Nanobody changes at the interface with a Gimesia YezG family immunity protein

The starting design is a 112-residue nanobody (VHH) that lies across helical and strand residues of a YezG family immunity protein from Gimesia. The target sequence may cover only one domain. Every structure and binding effect described here is a computational prediction, not a measurement.

Target sequence: MIEGIEQFYQEVADSIQDAIPEEWVTARMEGVFYRDSILYLGEYTRKADGVARSFTTNEQGRSAFKGIRELFGNAEQSLWGRAIFELNAEGKFDMKLDYDDCDEDGYAIYDEERESKEIEERHRRLTR

Starting binder: EVQLVESGGGLVQAGGSLRLSCVASGIDSTIDDMAWYRQPPGNERDWVATILGDKAFYADSVKGRFTVSRDNAKNTLYLQMNSLEPEDTATYYCWDDLNNIWGQGTLVTVSS

The two are predicted to dock like this:
């Protein structure tokens, strides 16, 4: 367990709950760390009908998500360029780390085929 | 209230070009996380292109031929379509992710 990481996990979870405007069942916050920018994507499933919707990430969540990655670097762990923080309405979470397609400093390398496929899948969920 | 209005569709011969516009009203000053879809006659609506943050993404069928872009001063999303093929014939829709709002569509017909 990396020292201090539990506080950042809690801050991400709190930020997601604050950002979603209705009752929900599951939520996720994705971060993609490119060398010159960071992409944050929020998504949840509505409790009423199970339909997927997006949410705008807030500053607390983005800062905490970034803090998690910084802790990995400080702990001499391998750095990941992409991660998904998943949360359910009961407060249980999991963070899935992705080390693929990253440069030597752990930043995500743009892969047009991969990124376009992931965006298409996201949009399929959001327009169902 | 967010509203999206597409324009720029029409009849064009194969190999030609068109530029579609989607004017958004009622959103923040930044076009972010918006997409183009198309619905060919008698078929499901297919994803075409997305602008998200500072990145653009494209379906395989349009890569290298279509370009999505934005002008935040005009709250307008564009789709530049080049080297058009008859298979590009469809009603083109603009979609806003955060509000889950669709425009009414603009028809593009590509004749051989």
């Amino acid at each position: 367990m990396i020292e201090g990481i539990e506080q950042f996990y809690q801050e991400v979870a709190d930020s997601i709950q604050d950002a979603i405007p209705e009752e929900w069942v599951t939520a996720r916050m994705e971060g993609v760390f490119y060398r010159d920018s960071i992409l944050y994507l929020g998504e949840y499933t509505r409790k009423a009908d199970g339909v997927a919707r997006s949410f705008t990430t807030n500053e607390q969540g983005r800062s905490a998500f970034k803090g998690i990655r910084e802790l990995f670097g400080n702990a001499e762990q391998s750095l990941w360029g992409r991660a998904i923080f998943e949360l359910n309405a009961e407060g249980k979470f999991d963070m899935k780390l992705d080390y693929d397609d990253c440069d030597e400093d752990g930043y995500a390398i743009y892969d047009e085929e991969r990124e376009s496929k992931e965006i298409e899948e996201r949009h399929r969920r959001l327009t169902r | 209230e967010v509203q999206l209005v597409e324009s720029g569709g029409g009849l064009v011969q194969a190999g030609g070009s068109l530029r579609l516009s989607c004017v958004a009203s009622g959103i923040d000053s930044t076009i972010d996380d918006m997409a183009w879809y198309r619905q060919p006659p008698g078929n499901e609506r297919d994803w075409v292109a997305t602008i998200l943050g500072d990145k653009a993404f494209y379906a395989d069928s349009v890569k290298g031929r279509f370009t999505v872009s934005r002008d935040n001063a005009k709250n307008t999303l564009y789709l530049q379509m080049n080297s058009l093929e008859p298979e590009d014939t469809a009603t083109y829709y603009c979609w806003d992710d955060l509000n889950n709002i669709w425009g009414q569509g603009t028809l593009v017909t590509v004749s051989s």

Numbering runs sequentially along each chain and follows no antibody scheme. The binder's Trp47, Thr50, Phe57 and Trp95 rest on the target's helical stretch from Glu115 to Thr127. In CDR2, Leu52 and Lys55 reach target strand residues Leu39, Leu41 and Tyr34, while in CDR3, Asp97 forms a salt bridge with target Arg122. Each mutant changes one binder residue and is compared with the parent sequence, meaning the best design up to that point.

The predicted outcome of Phe57→Thr is a large loss of binding. In the parent sequence, this CDR2 ring lies against the target's helical Glu115, Ser116 and Ile119. With threonine, the complex cannot be placed with confidence, which suggests that a short, branched side chain covers too little of that surface.

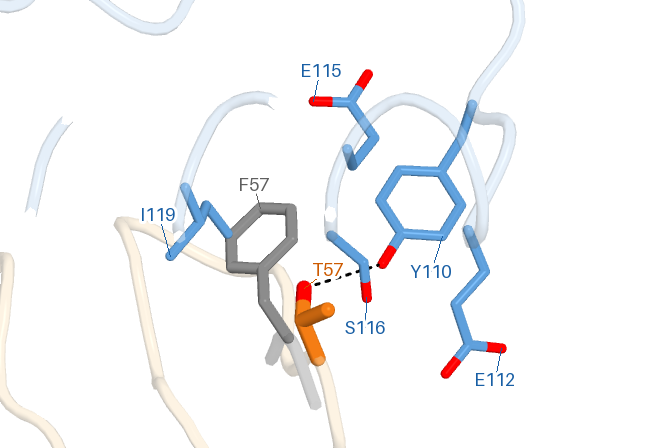
Phe57→Thr near target Tyr110, Glu115, Ser116 and Ile119, with the old side chain in gray, the new one in orange and target residues in blue. Only one of the repeated predictions is pictured each time, with dashes for its possible hydrogen bonds; the text goes by what most predictions agree on, which may be fewer bonds.

For Asn99→Glu, predicted affinity is essentially unaltered. This CDR3 asparagine has no lasting contact with the target, and glutamate only grazes target Arg53, to which binder Leu98 gains a backbone hydrogen bond. The opposite charges form no salt bridge, and Asn99 stays.

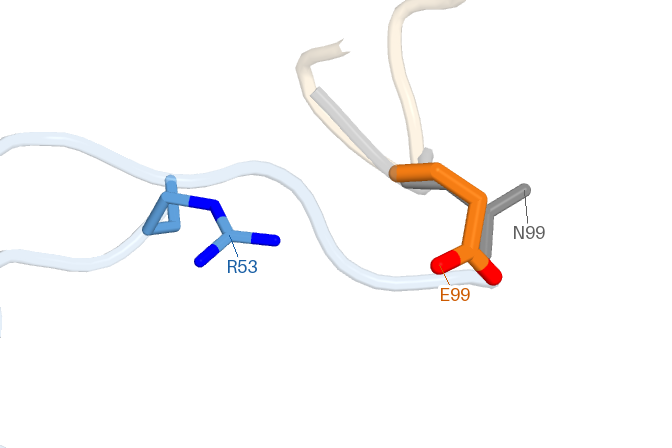
Asn99→Glu beside target Arg53.

The Tyr58→Asn mutant's modelled binding parallels that of the parent sequence. Either residue at this CDR2 position makes a backbone hydrogen bond to target Ser116, a contact that needs no ring. Binder Asp54 no longer sits close to the like charge of target Asp36, but this brings no evident benefit, and Tyr58 is retained.

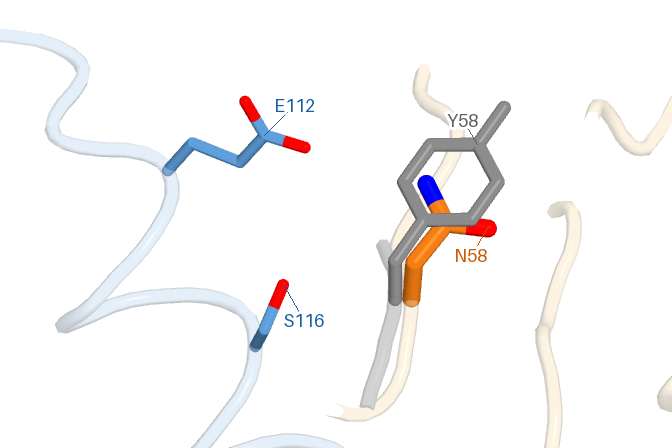
Tyr58→Asn with target Glu112 and Ser116.

Following Trp95→Asp, predicted affinity increases. The CDR3 tryptophan lies on target His123, Leu126 and Thr127, whereas aspartate makes no persistent contact. Elsewhere, binder Tyr37 now packs against and hydrogen bonds to target His123, and binder Tyr58 settles on target Glu112. Binder Trp47 leaves target Ser116, and binder Trp102 leaves target Thr127. Removing the bulky indole may let the framework seat better against the helix. This mutant becomes the parent sequence.

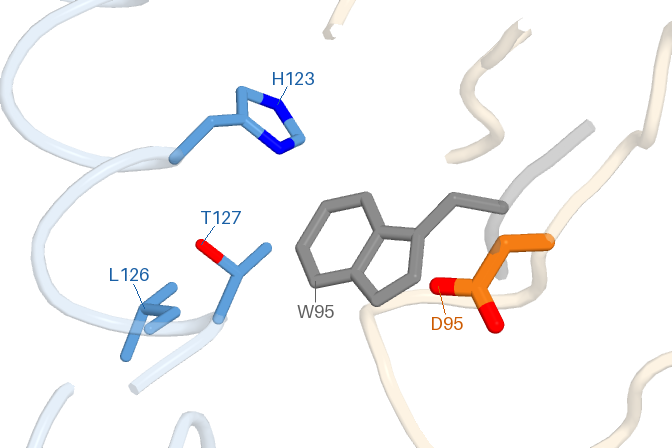
Trp95→Asp with target His123, Leu126 and Thr127.

Per the model, Leu52→Met probably lowers affinity. The CDR2 leucine nestles against target Leu39 and Leu41, while methionine keeps Leu39 but trades Leu41 for Tyr34. A compact, branched side chain seems to fit this hydrophobic strand patch better than a longer, flexible one, and the change is dropped.

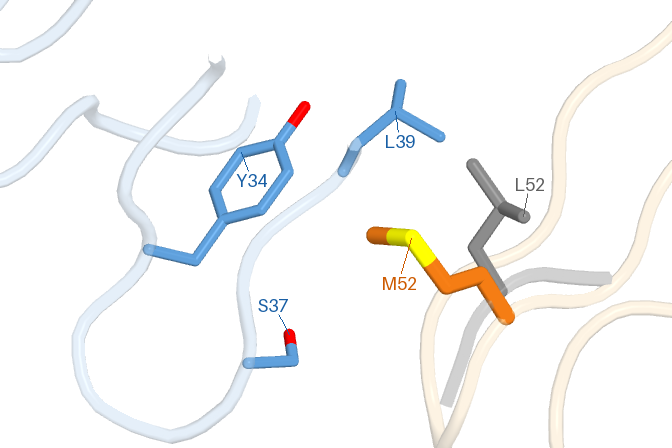
Leu52→Met near target Tyr34, Ser37 and Leu39, with the old binder laid onto the new pose.

With Tyr58→Gln, the complex is expected to form less readily. Tyrosine now both rests on target Glu112 and makes the backbone hydrogen bond to target Ser116. Glutamine loses both and only brushes Ser116. Asparagine is tolerated in the starting design, where the Glu112 contact is absent, so the ring may matter more in the present pose. Tyr58 stays.

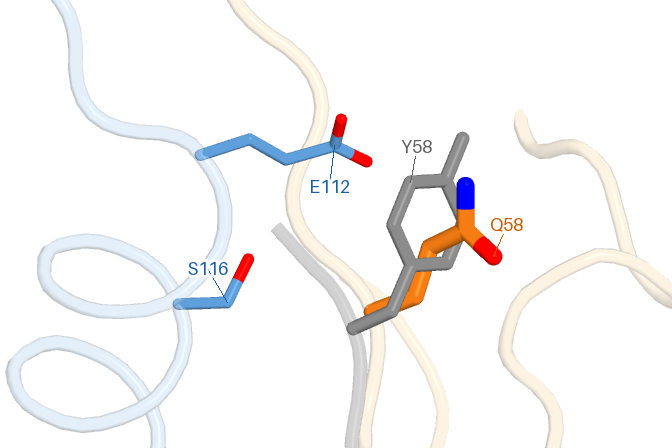
Tyr58→Gln with target Glu112 and Ser116.

The computed outcome of Phe57→Tyr is no real change in binding. In this parent sequence the phenylalanine touches target Tyr110 as well as Glu115, Ser116 and Ile119. Tyrosine preserves all of this and adds a hydrogen bond to Glu115. The shared ring appears to do the work, and the change is not adopted.

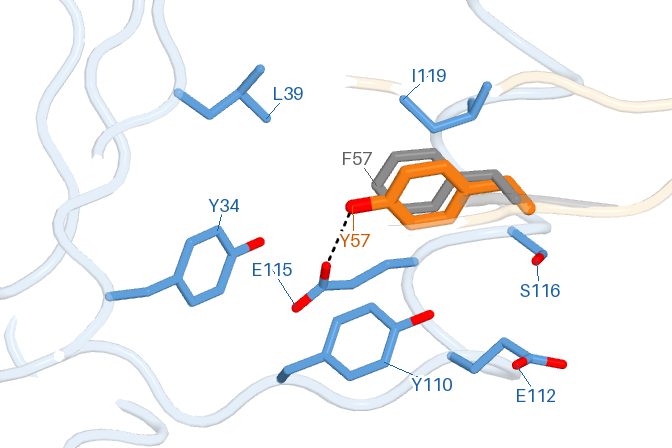
Phe57→Tyr among target Tyr34, Leu39, Tyr110, Glu115, Ser116 and Ile119.

For Phe57→Gly, predicted affinity is severely compromised. Without a side chain, the position loses target Tyr110 and Glu115 and only skims Ser116 and Ile119. A new salt bridge between binder Asp33 and target Arg122 does not make up the difference. This again points to a need for the ring, which is kept.

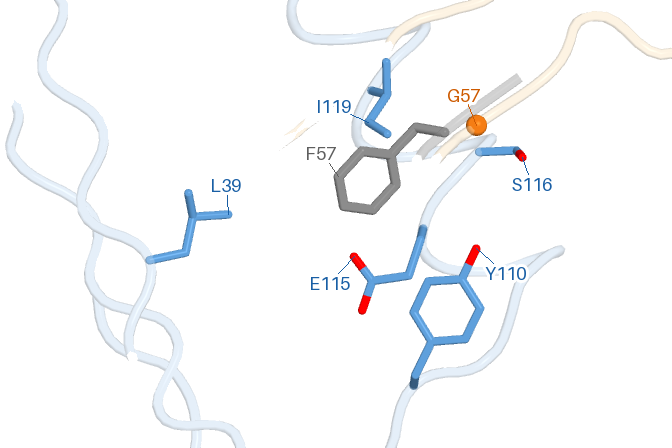
Phe57→Gly with target Leu39, Tyr110, Glu115, Ser116 and Ile119.

The Leu98→Phe mutant is predicted to outperform the parent sequence in binding. The CDR3 leucine, which touches target Phe55 in the starting design, has no consistent contact in the Asp95 background. Phenylalanine lies against target Phe55 and Thr56, where a strand gives way to a loop. Its larger, flat side chain plausibly reaches surface that leucine misses. The parent sequence now carries Trp95→Asp/Leu98→Phe.

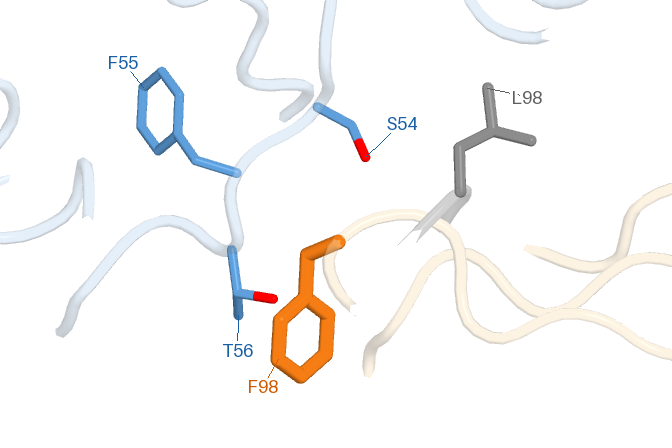
Leu98→Phe beside target Ser54, Phe55 and Thr56, with the old binder laid onto the new pose.

Modelled affinity decreases sharply following Lys55→Arg. The CDR2 lysine lies along target Tyr34 and Tyr110, forms a salt bridge with Asp36 and hydrogen bonds to Ser37. Arginine keeps all but the Ser37 bond. Binder Asp54 also loses its bond to target Ser37 and moves away from target Asp36, and binder Phe57 loses target Tyr110. The broader guanidinium group may disturb a closely fitted loop despite its matching charge, so Lys55 stays.

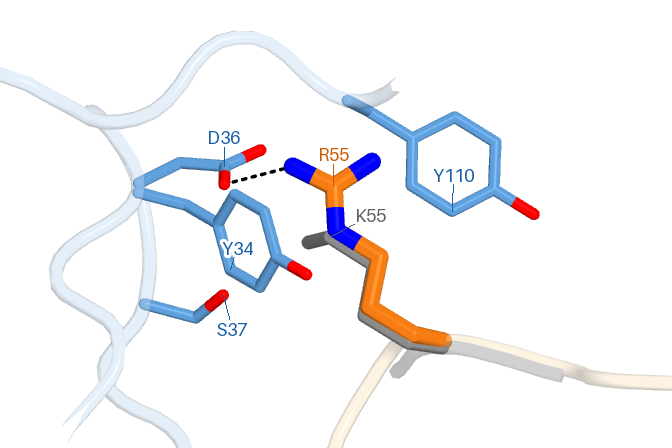
Lys55→Arg with target Tyr34, Asp36, Ser37 and Tyr110.

According to the model, Tyr58→Pro probably lowers affinity a great deal. Proline retains the contact with target Glu112 and the backbone bond to Ser116, so local contacts do not explain the result. Binder Leu52 gains target Ile119, but binder Asp54 and Lys55 both lose their hydrogen bonds to target Ser37. Proline's constrained backbone may distort CDR2, and the change is discarded.

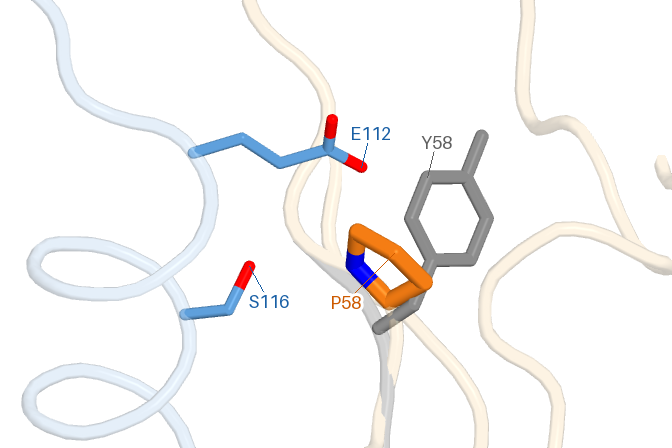
Tyr58→Pro with target Glu112 and Ser116.

If the binder undergoes Phe57→Asp, its complex is predicted to form far less readily. The ring's packing on target Tyr110, Glu115, Ser116 and Ile119 gives way to no reliable binding arrangement. Aspartate is small, like threonine and glycine, and its charge is probably an added liability near the helix's glutamates. Phe57 remains.

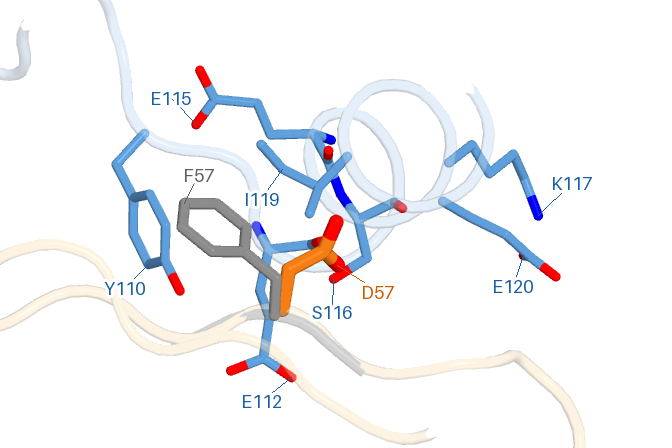
Phe57→Asp laid onto the earlier design's pose, near target Tyr110, Glu112, Glu115, Ser116 and Ile119.

The predicted outcome of Asp33→Glu is little or no change in binding. The CDR1 aspartate has no stable contact, while the longer glutamate forms a salt bridge with target Arg122 and a hydrogen bond to His123. However, binder Asp97 loses its own bridge to Arg122, and binder Trp47 its bond to His123. Binder Phe98 leaves target Thr56 and picks up Ser54, Arg122 and His123. The contacts seem to be exchanged with no net gain, and Asp33 stays.

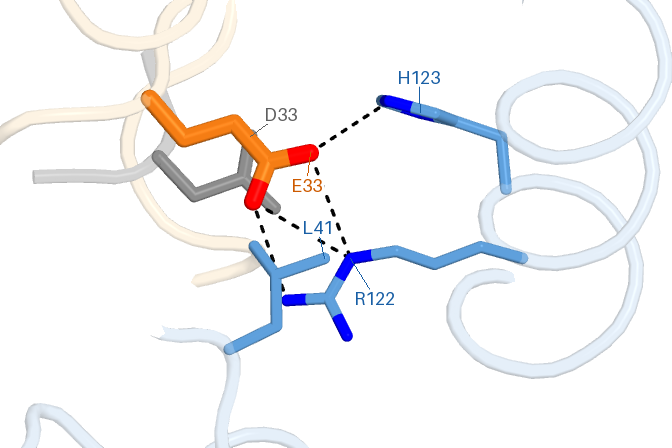
Asp33→Glu with target Leu41, Arg122 and His123.

For Asp97→Glu, computed affinity is compromised. The CDR3 aspartate pairs with target Arg122 and makes a backbone hydrogen bond to Ser54, whereas glutamate only grazes target Thr56. Binder Trp47 and Thr50 lose their bonds to target His123, and Thr50 leaves target Ile119. Binder Leu52 gains target Tyr34, and binder Asp60 a backbone bond to target Glu120, without offsetting the losses. Side-chain length appears to matter along with charge, and Asp97 is kept.

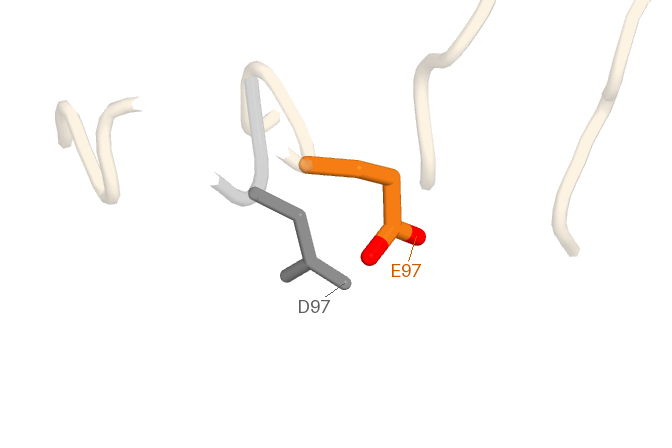
Asp97→Glu with the old binder laid onto the new pose and no target residue close enough to be drawn.

The Asp97→Phe mutant's predicted binding underperforms that of the parent sequence. The ring gives up target Arg122 and Ser54 for Leu39, and the binder shifts on the target. Binder Tyr37 and Trp47 lose their hydrogen bonds to target His123, and binder Thr50 leaves target Ile119. New contacts from binder Arg45, Trp47 and Leu52 do not compensate. As with glutamate, replacing the short acid seems to unsettle the wider interface, so the change is dropped.

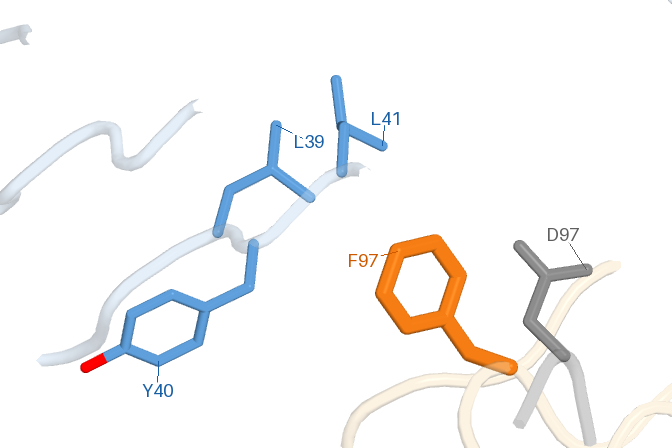
Asp97→Phe near target Leu39, Tyr40 and Leu41, with the old binder laid onto the new pose.

Following Phe57→Thr, now in the Asp95/Phe98 background, predicted affinity decreases steeply. The packing on target Tyr110, Glu115, Ser116 and Ile119 is again replaced by a complex that cannot be positioned reliably. The gains elsewhere evidently do not remove the dependence on this ring, and the parent sequence stands.

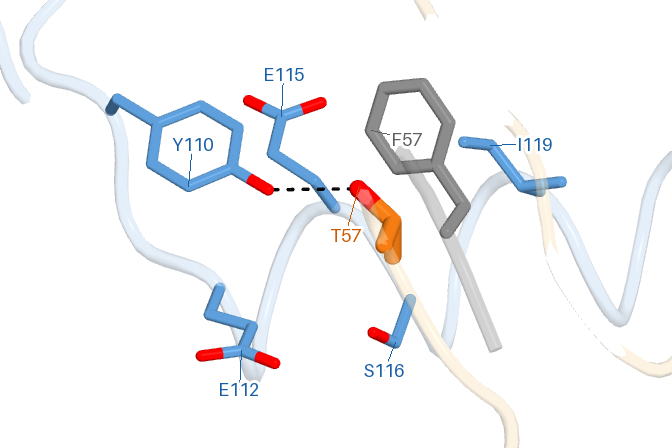
Phe57→Thr with target Tyr110, Glu112, Glu115, Ser116 and Ile119.

The best design overall is Trp95→Asp/Leu98→Phe. It is predicted to bind far better than the starting design, and its interface is modelled with confidence.

Final binder: EVQLVESGGGLVQAGGSLRLSCVASGIDSTIDDMAWYRQPPGNERDWVATILGDKAFYADSVKGRFTVSRDNAKNTLYLQMNSLEPEDTATYYCDDDFNNIWGQGTLVTVSS

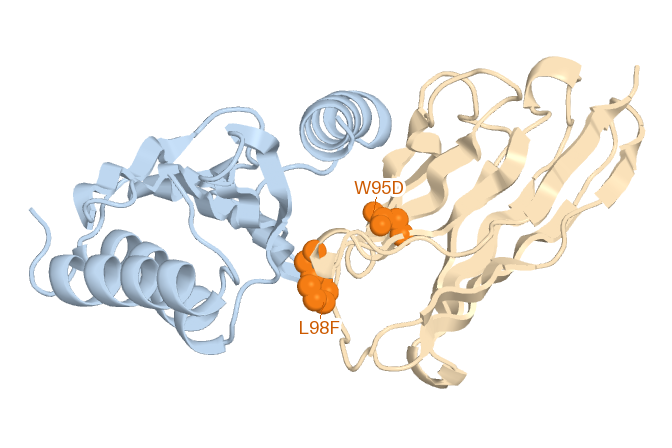
The whole final complex, with the target in pale blue, the binder in pale orange and the side chains that differ from the start as orange spheres.

Against the target's helical face, the predictions favor an aromatic ring at binder position 57, either phenylalanine or tyrosine, covering target Glu115, Ser116, Ile119 and the nearby loop residue Tyr110. Tyrosine suits binder position 58, next to target Glu112. Binder Tyr37, Trp47 and Thr50 gather around target His123, an arrangement seen with a small aspartate in place of tryptophan at binder position 95. Along the strands and adjoining loops, the predictions favor binder Leu52 on target Leu39 and Leu41, binder Lys55 by target Asp36 and Ser37, and binder Phe98 on target Phe55 and Thr56. A short acid at binder position 97 links target Ser54 and Arg122.

The changes the predictions disfavor are small or acidic residues at binder position 57, proline or glutamine at 58, and a bulky ring at 97. Longer substitutes of similar chemistry at 52, 55 and 97 also fare poorly, while extra polar contacts from 33, 57 or 99 bring no clear gain in predicted binding.